Side-chain chemistry at the interface between a three-helix minibinder and a DUF3568 family protein

The target is a DUF3568 family protein from Planctomycetota, and the site considered here poses a mixed chemical problem. Strand and loop residues present a greasy strip, Leu75, Leu94 and Ile96, beside the small Ala74 and Ala77. Charged groups border this strip: Asp73 at one end, Lys92, Lys98 and Arg102 elsewhere. A binder must cover the nonpolar surface without placing unsuitable charge against it, and must also satisfy the polar groups around it. All structures and outcomes below are computational predictions; none comes from an assay.

Target sequence: MKTRIIWAALLSTVALAPLGCKTTIVDPVSQSRATYRMGKLTAEEPREIDAVYTASEQAMSELGLKVVQRTKDALQAELVARDAQDKKVSVKLLSITKDTTRVTIDISPVEKAQRIHSAIRDNLGL

The binder is a 65-residue minibinder that meets the site with three helices.

Starting binder sequence: PNFIPSPSFERRFQRALELHRRFVEEGDEEAQEQFWDLIRELSGEGEGADAVIRERHYAAVEAAQ

Backbone model:
Amino acid sequence: MKTRIIWAALLSTVALAPLGCKTTIVDPVSQSRATYRMGKLTAEEPREIDAVYTASEQAMSELGLKVVQRTKDALQAELVARDAQDKKVSVKLLSITKDTTRVTIDISPVEKAQRIHSAIRDNLGL
Amino acid sequence: PNFIPSPSFERRFQRALELHRRFVEEGDEEAQEQFWDLIRELSGEGEGADAVIRERHYAAVEAAQ
Repeated sequence: MKTRIIWAALLSTVALAPLGCKTTIVDPVSQSRATYRMGKLTAEEPREIDAVYTASEQAMSELGLKVVQRTKDALQAELVARDAQDKKVSVKLLSITKDTTRVTIDISPVEKAQRIHSAIRDNLGL
Repeated sequence: PNFIPSPSFERRFQRALELHRRFVEEGDEEAQEQFWDLIRELSGEGEGADAVIRERHYAAVEAAQ
């Protein structure tokens, strides 16, 4: 019981409260929820980075985005594409654990980022 | 793999672990950007560096849980 109080105090960090009327956005394990800030959608997916990379590449192709740059290293990857208006779209992947990957989608408006995110999740079977 | 980390590689990897902790535990977005740049730098240090980075990073993350 005493341990619960410590966790509750940590969850009351004021800096994160203004973004929503409900729960704290940073929930690392229970579900992949997205936040959108400063033109970037961020979500954590329960899949290893190589799988998320493949799903992301497929999602961009399905949405008609022309991938112009691919980089991938030990713990991270980036796919850069152009949309039909020649606007840059970036999907960055960061391995959090061997089974969890953070996805950051850099495009405006939020609806476009959500479409890409949803396609990635569909390709991961989520 | 025959990648042998230099003392400089080792120090920078330990810095990367601290940046990862700040990013994951404290939500420090600047630490996330610094982590990204540092891992890319380390990943370019030789054939086999990626395998060492993955093995050590995942072991460190698992040990911290």

In the starting model, Phe23 on helix 1 lies against target Leu94 and Arg102. On helix 2, Phe35 covers Leu94, Trp36 spans Gln76 to Lys92, and Ile39 meets Leu75 and Gln76. On helix 3, Asp50, Ile53, Arg54, His57 and Tyr58 line the loop around Ala74 and Leu75. Each variant below is compared with the template, the best-ranked design so far, and a variant replaces the template only when it is predicted to be better.

The first variant carries Arg40Lys. Scored against the template, its predicted verdict is neutral, and the template is unchanged. Residue 40 is on helix 2, at the edge of the interface. Arg40 makes only slight contact with target Thr71, Asp73 and Gln76; Lys40 keeps the slight contact with Asp73 and Gln76. The likely reason for parity is that one long, positively charged side chain replaces another where little is touched.

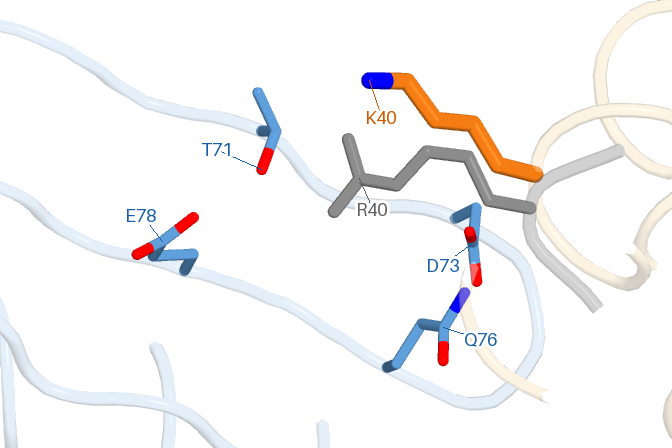
Close-up of Arg40Lys near target Asp73 and Gln76, with the old side chain in gray, the new one in orange and the target's residues in blue. Throughout, dashed lines are the polar contacts of just the one model drawn; the text goes by what most predictions agree on, which may be fewer bonds.

The next variant carries His57Phe. The mutation seems to enhance predicted affinity by a large margin, and Phe57 enters the template. Residue 57 is on helix 3, facing target Leu75. Both His57 and Phe57 lie against that leucine, so the list of contacts does not itself explain the gain. A plausible inference is that a nonpolar aromatic ring suits a leucine better than the more polar imidazole.

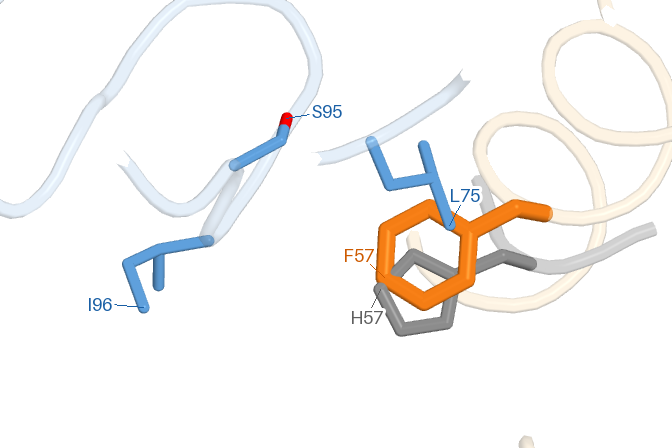
Close-up of His57Phe facing target Leu75, with Ser95 and Ile96 nearby.

A triple variant combines Phe23Ala, Arg54Leu and Phe57His, the last restoring the original histidine. Its predicted affinity is flagged as down, a plain loss, and the template stands. Phe23 covers target Leu94, whereas Ala23 offers only a backbone hydrogen bond to Arg102. Arg54 on helix 3 forms a salt bridge with target Asp50 and a side-chain hydrogen bond to the backbone of Ala74; Leu54 keeps only packing against Ala74. His57 still meets Leu75. Elsewhere, His20 and Val24 gain contacts around Ser95 and Ile96, while binder Asp50 and Ile53 lose theirs with the Ala74–Leu75 loop. The loss fits reduced nonpolar cover and a missing charge, but the three mutations cannot be separated.

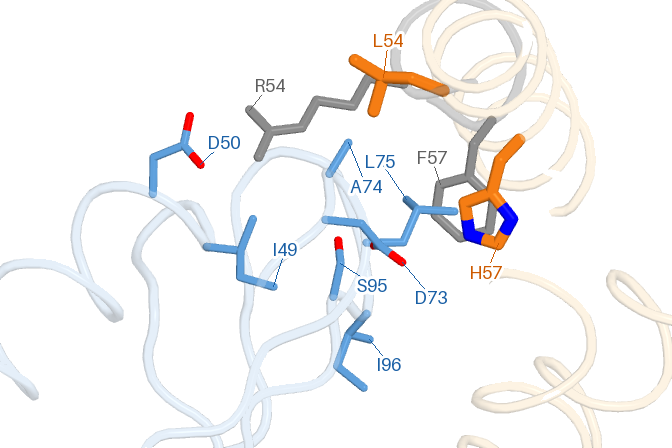
Close-up of Arg54Leu and Phe57His near target Asp50, Ala74 and Leu75.

Arg54Tyr is then tested alone. Binding to the target is what is examined, and the result is a large predicted loss relative to the template, which is retained. The template's Arg54 pairs with target Asp50 and bonds to the backbone of Ala74, though it also lies near the like-charged Lys72. The model gives no reliable placement for the variant, so no new contacts can be compared. The inference is limited: a bulky, uncharged aromatic ring appears to be a poor replacement for arginine here.

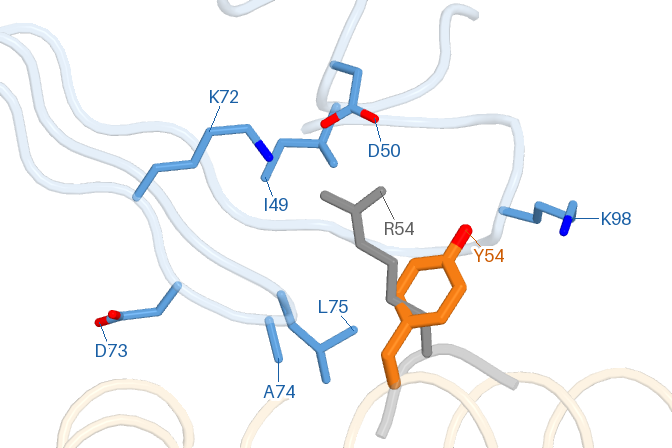
Close-up of Arg54Tyr near target Asp50, Lys72 and Ala74.

The following variant carries Phe57Ile. Scored against the template, its predicted verdict is a large loss, and Phe57 stays. Ile57 still rests against target Leu75, but Tyr58 next to it no longer packs against Ser95. Since isoleucine is also nonpolar, greasiness alone does not seem to be enough at this position; the aromatic ring probably matters. The few contacts that change do not fully account for the size of the loss.

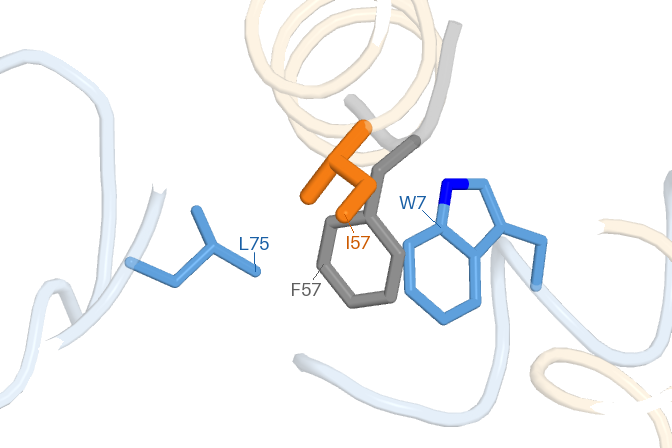
Close-up of Phe57Ile at target Leu75, with the old binder laid onto the new pose.

Trp36Asp changes the broadest side chain on helix 2. The mutation seems to diminish predicted affinity, a plain loss, and the template is kept. Trp36 lies across target Gln76, Ala77, Glu78 and Lys92, with a backbone hydrogen bond to Gln76. Asp36 keeps that bond and the contact with Gln76, and it gains a salt bridge with Lys92, but cover over Ala77 and Glu78 disappears. Phe23 gains contact with Arg102, while Tyr58 and Val61 lose contacts with Ser95 and Thr97. One new charge pair probably does not repay the loss of a large aromatic surface.

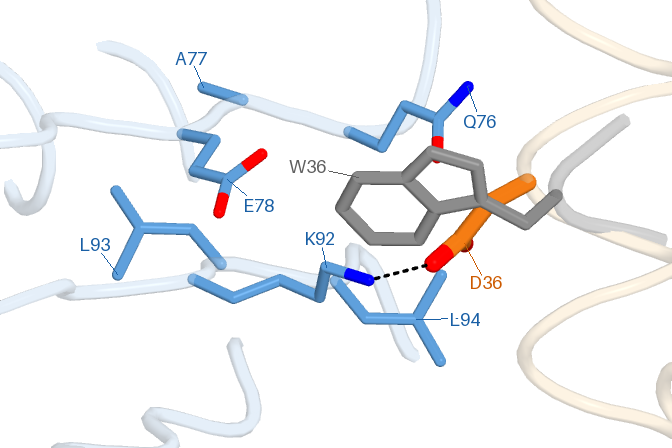
Close-up of Trp36Asp near target Gln76, Ala77, Glu78 and Lys92.

Gln32Val also lies on helix 2. Its predicted affinity is flagged as up, a plain gain, and Val32 joins the template. Residue 32 only grazes target Leu94 and Arg102, both before and after. Around it, Phe23 gains contact with Ile96, and Glu29 exchanges a salt bridge with target Arg37 for one with Arg102. Removing a polar amide beside Leu94 may help, although the direct contacts do not show it.

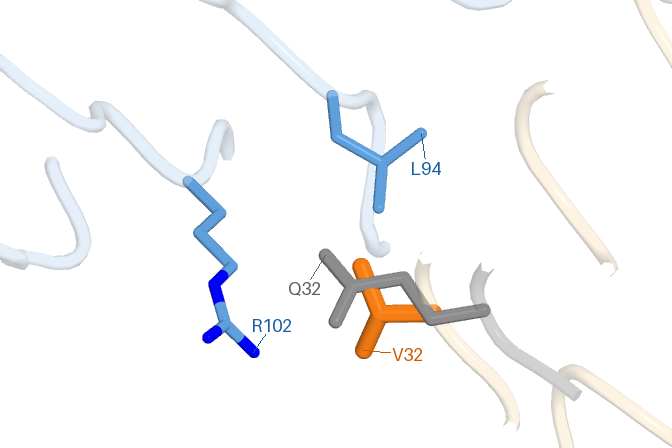
Close-up of Gln32Val near target Leu94 and Arg102.

Ile53Arg is examined for binding to the target, and the result is a large predicted loss relative to the template, which does not change. On helix 3, Ile53 fills in against target Ala74 and Leu75. The arginine variant has no dependable modelled pose, so its contacts cannot be described. A long, charged side chain is probably unsuited to a small, nonpolar patch.

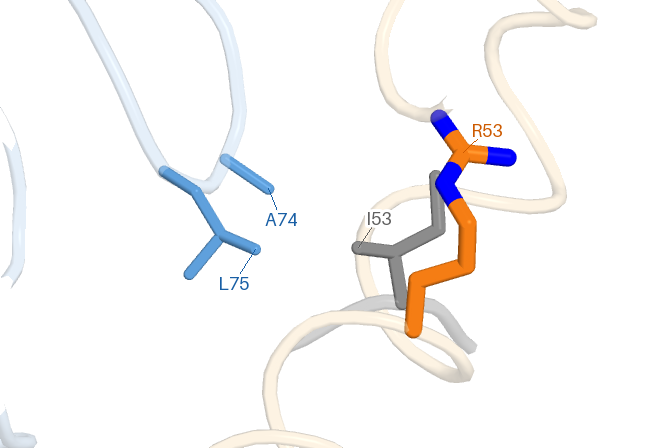
Close-up of Ile53Arg at target Ala74 and Leu75.

The next variant combines Phe35Lys, Arg40Asn and Tyr58Glu. Scored together, they receive a predicted verdict of large loss, and the template remains. Phe35 covers target Leu94, Arg40 has only slight contacts, and Tyr58 spans Leu75, Ser95, Thr97 and Lys98 while hydrogen bonding to Ser95. The variant's placement is too uncertain to list replacements for these contacts. Exchanging two aromatic side chains for charged ones is a reasonable suspect, but no single mutation can be blamed.

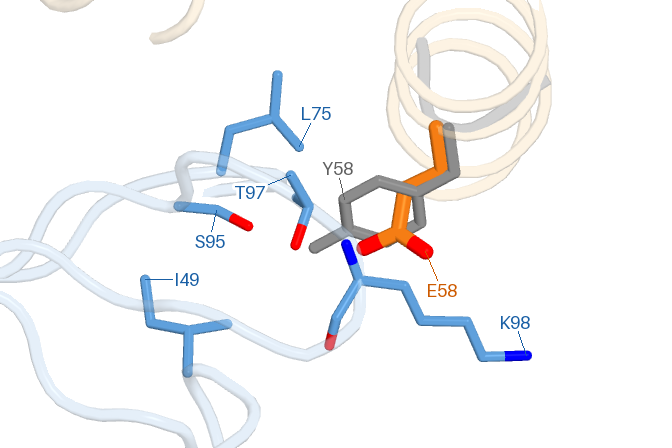
Close-up of Tyr58Glu near target Leu75, Ser95, Thr97 and Lys98, with the variant laid onto the earlier design's pose.

Ser43Asn is next, near the end of helix 2. The mutation seems to leave predicted affinity intact, and the template keeps Ser43. Ser43 touches target Asp73; Asn43 does too, and its side chain adds a hydrogen bond to the backbone of Ala74. The contacts do not explain why this addition brings no predicted benefit.

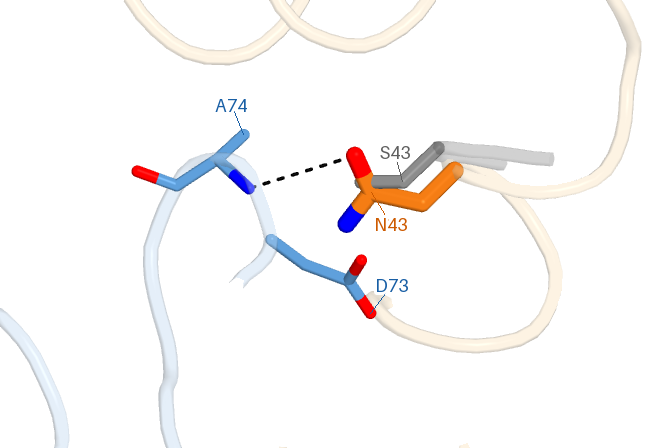
Close-up of Ser43Asn near target Asp73 and Ala74.

Another variant joins Arg40Ala, Ser43Asn and Tyr58Phe. Its predicted affinity is flagged as up, a plain gain, and all three mutations enter the template. Ala40 makes a backbone hydrogen bond to target Gln76. Asn43 touches Asp73 and Ala74, and its side chain bonds to Gln76 and to the backbone of Ala74. Phe58 retains all of Tyr58's packing but loses the hydrogen bond to Ser95. Val32 now packs against Arg102, whereas Arg54 loses its salt bridge with target Asp50 and its bond to Ala74. Binder Asp50 also comes near the like-charged target Asp73. Because Ser43Asn alone is neutral, the gain probably needs one or both of the other mutations, but neither is isolated.

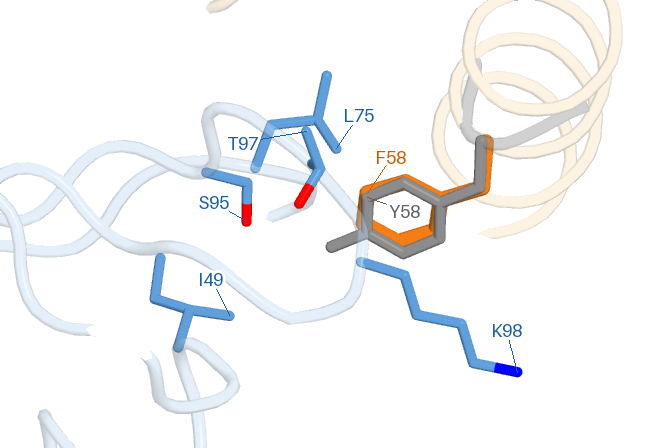
Close-up of Tyr58Phe near target Leu75, Ser95, Thr97 and Lys98.

Phe23Tyr, Phe35Ile and Phe57Met are then combined. Binding to the target is examined for this variant, and the result is a large predicted loss relative to the template, which is kept. Tyr23 gains hydrogen bonds to target Glu44 and Arg102 and stays against Ile96. Ile35 still meets Leu94, and Met57 still meets Leu75. Arg54 and Glu62 gain contacts with Leu75 and Lys98, but Ala40 loses its bond to Gln76 and Asn43 its contacts with Ala74. The loss of aromatic rings at 35 and 57 may contribute; the shares cannot be assigned.

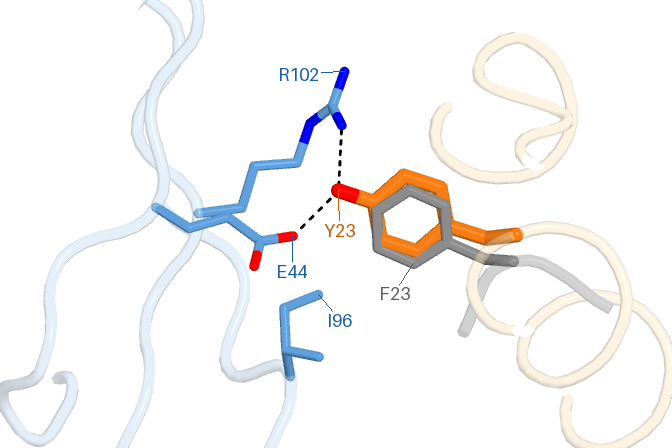
Close-up of Phe23Tyr near target Glu44, Ile96 and Arg102.

A further triple variant carries Glu29Asp, Asn43Ala and Phe57Arg. Scored against the template, its predicted verdict is a large loss, and nothing is carried forward. The template's Glu29 pairs with target Arg102, Asn43 bonds to Gln76 and the Ala74 backbone, and Phe57 covers Leu75. No trustworthy pose is available for the variant. Placing a positive charge opposite Leu75 is probably unfavorable, but the other two changes may also contribute.

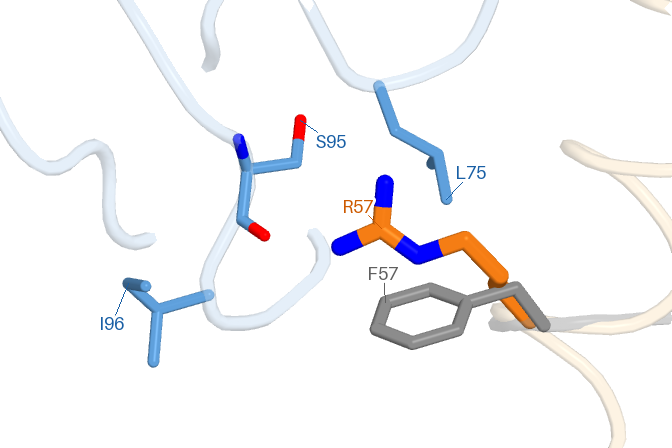
Close-up of Phe57Arg near target Leu75, with the variant laid onto the earlier design's pose.

Arg54Phe returns to helix 3. The mutation seems to diminish predicted affinity by a large margin, so Arg54 stays. In the current template, Arg54 packs against target Ala74; Phe54 makes only slight contact with Ala74 and Leu75. Phe58 and Val61 also lose contacts with Ser95 and Thr97. As with tyrosine, an aromatic ring appears ill suited to this position.

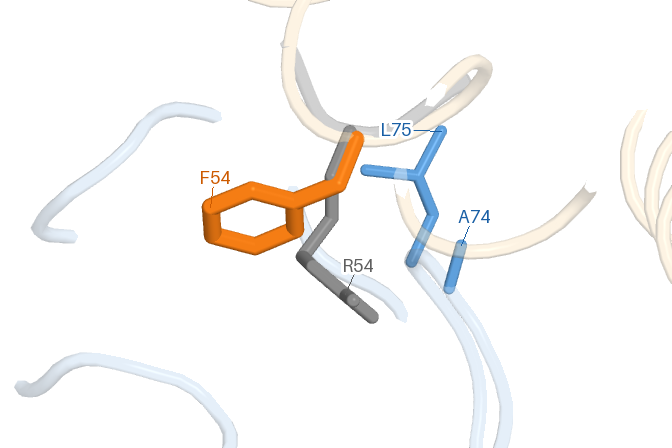
Close-up of Arg54Phe near target Ala74 and Leu75.

Asp50Glu lengthens an acidic side chain at the start of helix 3. Its predicted affinity is flagged as down, a large loss, and the template keeps Asp50. Asp50 touches target Ala74 and lies near the like-charged Asp73. Glu50 packs against both, while Ala40 and Asn43 lose their hydrogen bonds to Gln76. The longer acid probably presses negative charge closer to Asp73.

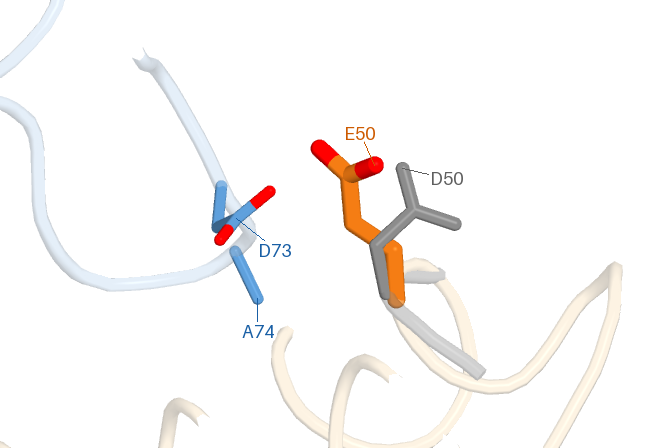
Close-up of Asp50Glu near target Asp73 and Ala74.

Phe23Met is examined for binding to the target, and the result is predicted parity with the template, which keeps Phe23. On helix 1, Phe23 lies against target Ile96 and Arg102; Met23 shifts to Leu94. Both side chains are large and nonpolar, which may be why one can replace the other.

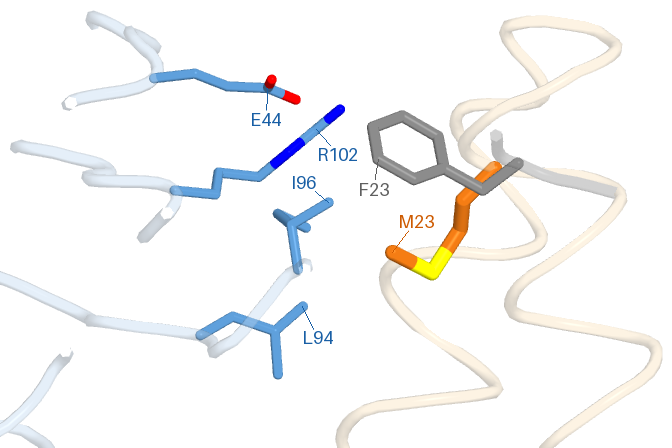
Close-up of Phe23Met near target Leu94, Ile96 and Arg102.

The best design overall is therefore the template that carries His57Phe, Gln32Val, Arg40Ala, Ser43Asn and Tyr58Phe. It is predicted to be far better than the starting binder, with a confidently modelled interface, though whether it binds in reality is unknown.

Final binder sequence: PNFIPSPSFERRFQRALELHRRFVEEGDEEAVEQFWDLIAELNGEGEGADAVIRERFFAAVEAAQ

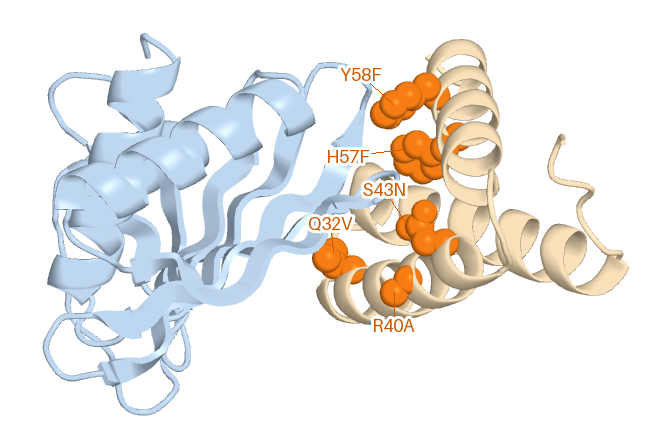
The whole final complex, with the target in pale blue, the binder in pale orange and the side chains that differ from the start as orange spheres.

Taken together, the predictions favor a binder that covers the target's Leu75–Leu94–Ile96 strip with nonpolar, mostly aromatic side chains. Position 57 carries the clearest preference: phenylalanine is favored over histidine and isoleucine, and methionine and arginine appear only in losing combinations. Position 36 favors tryptophan over aspartate, and position 53 favors isoleucine over arginine. Position 23 accepts phenylalanine or methionine. Phenylalanine is the safer choice at 35, though its replacements are tested only in combinations. Valine is favored at 32. At 58, phenylalanine is compatible with a gain, so the tyrosine's hydrogen bond to Ser95 seems dispensable. Near Ala74, the predictions favor arginine at 54 and disfavor aromatic rings there. Close to Asp73, they favor the shorter aspartate at 50 over glutamate. Asparagine at 43 and alanine at 40 work within the best design, but their separate benefits remain unproven. What to avoid is charge facing Leu75 or Ala74 from positions 57 and 53, and the assumption that an added hydrogen bond or salt bridge will make up for lost aromatic cover.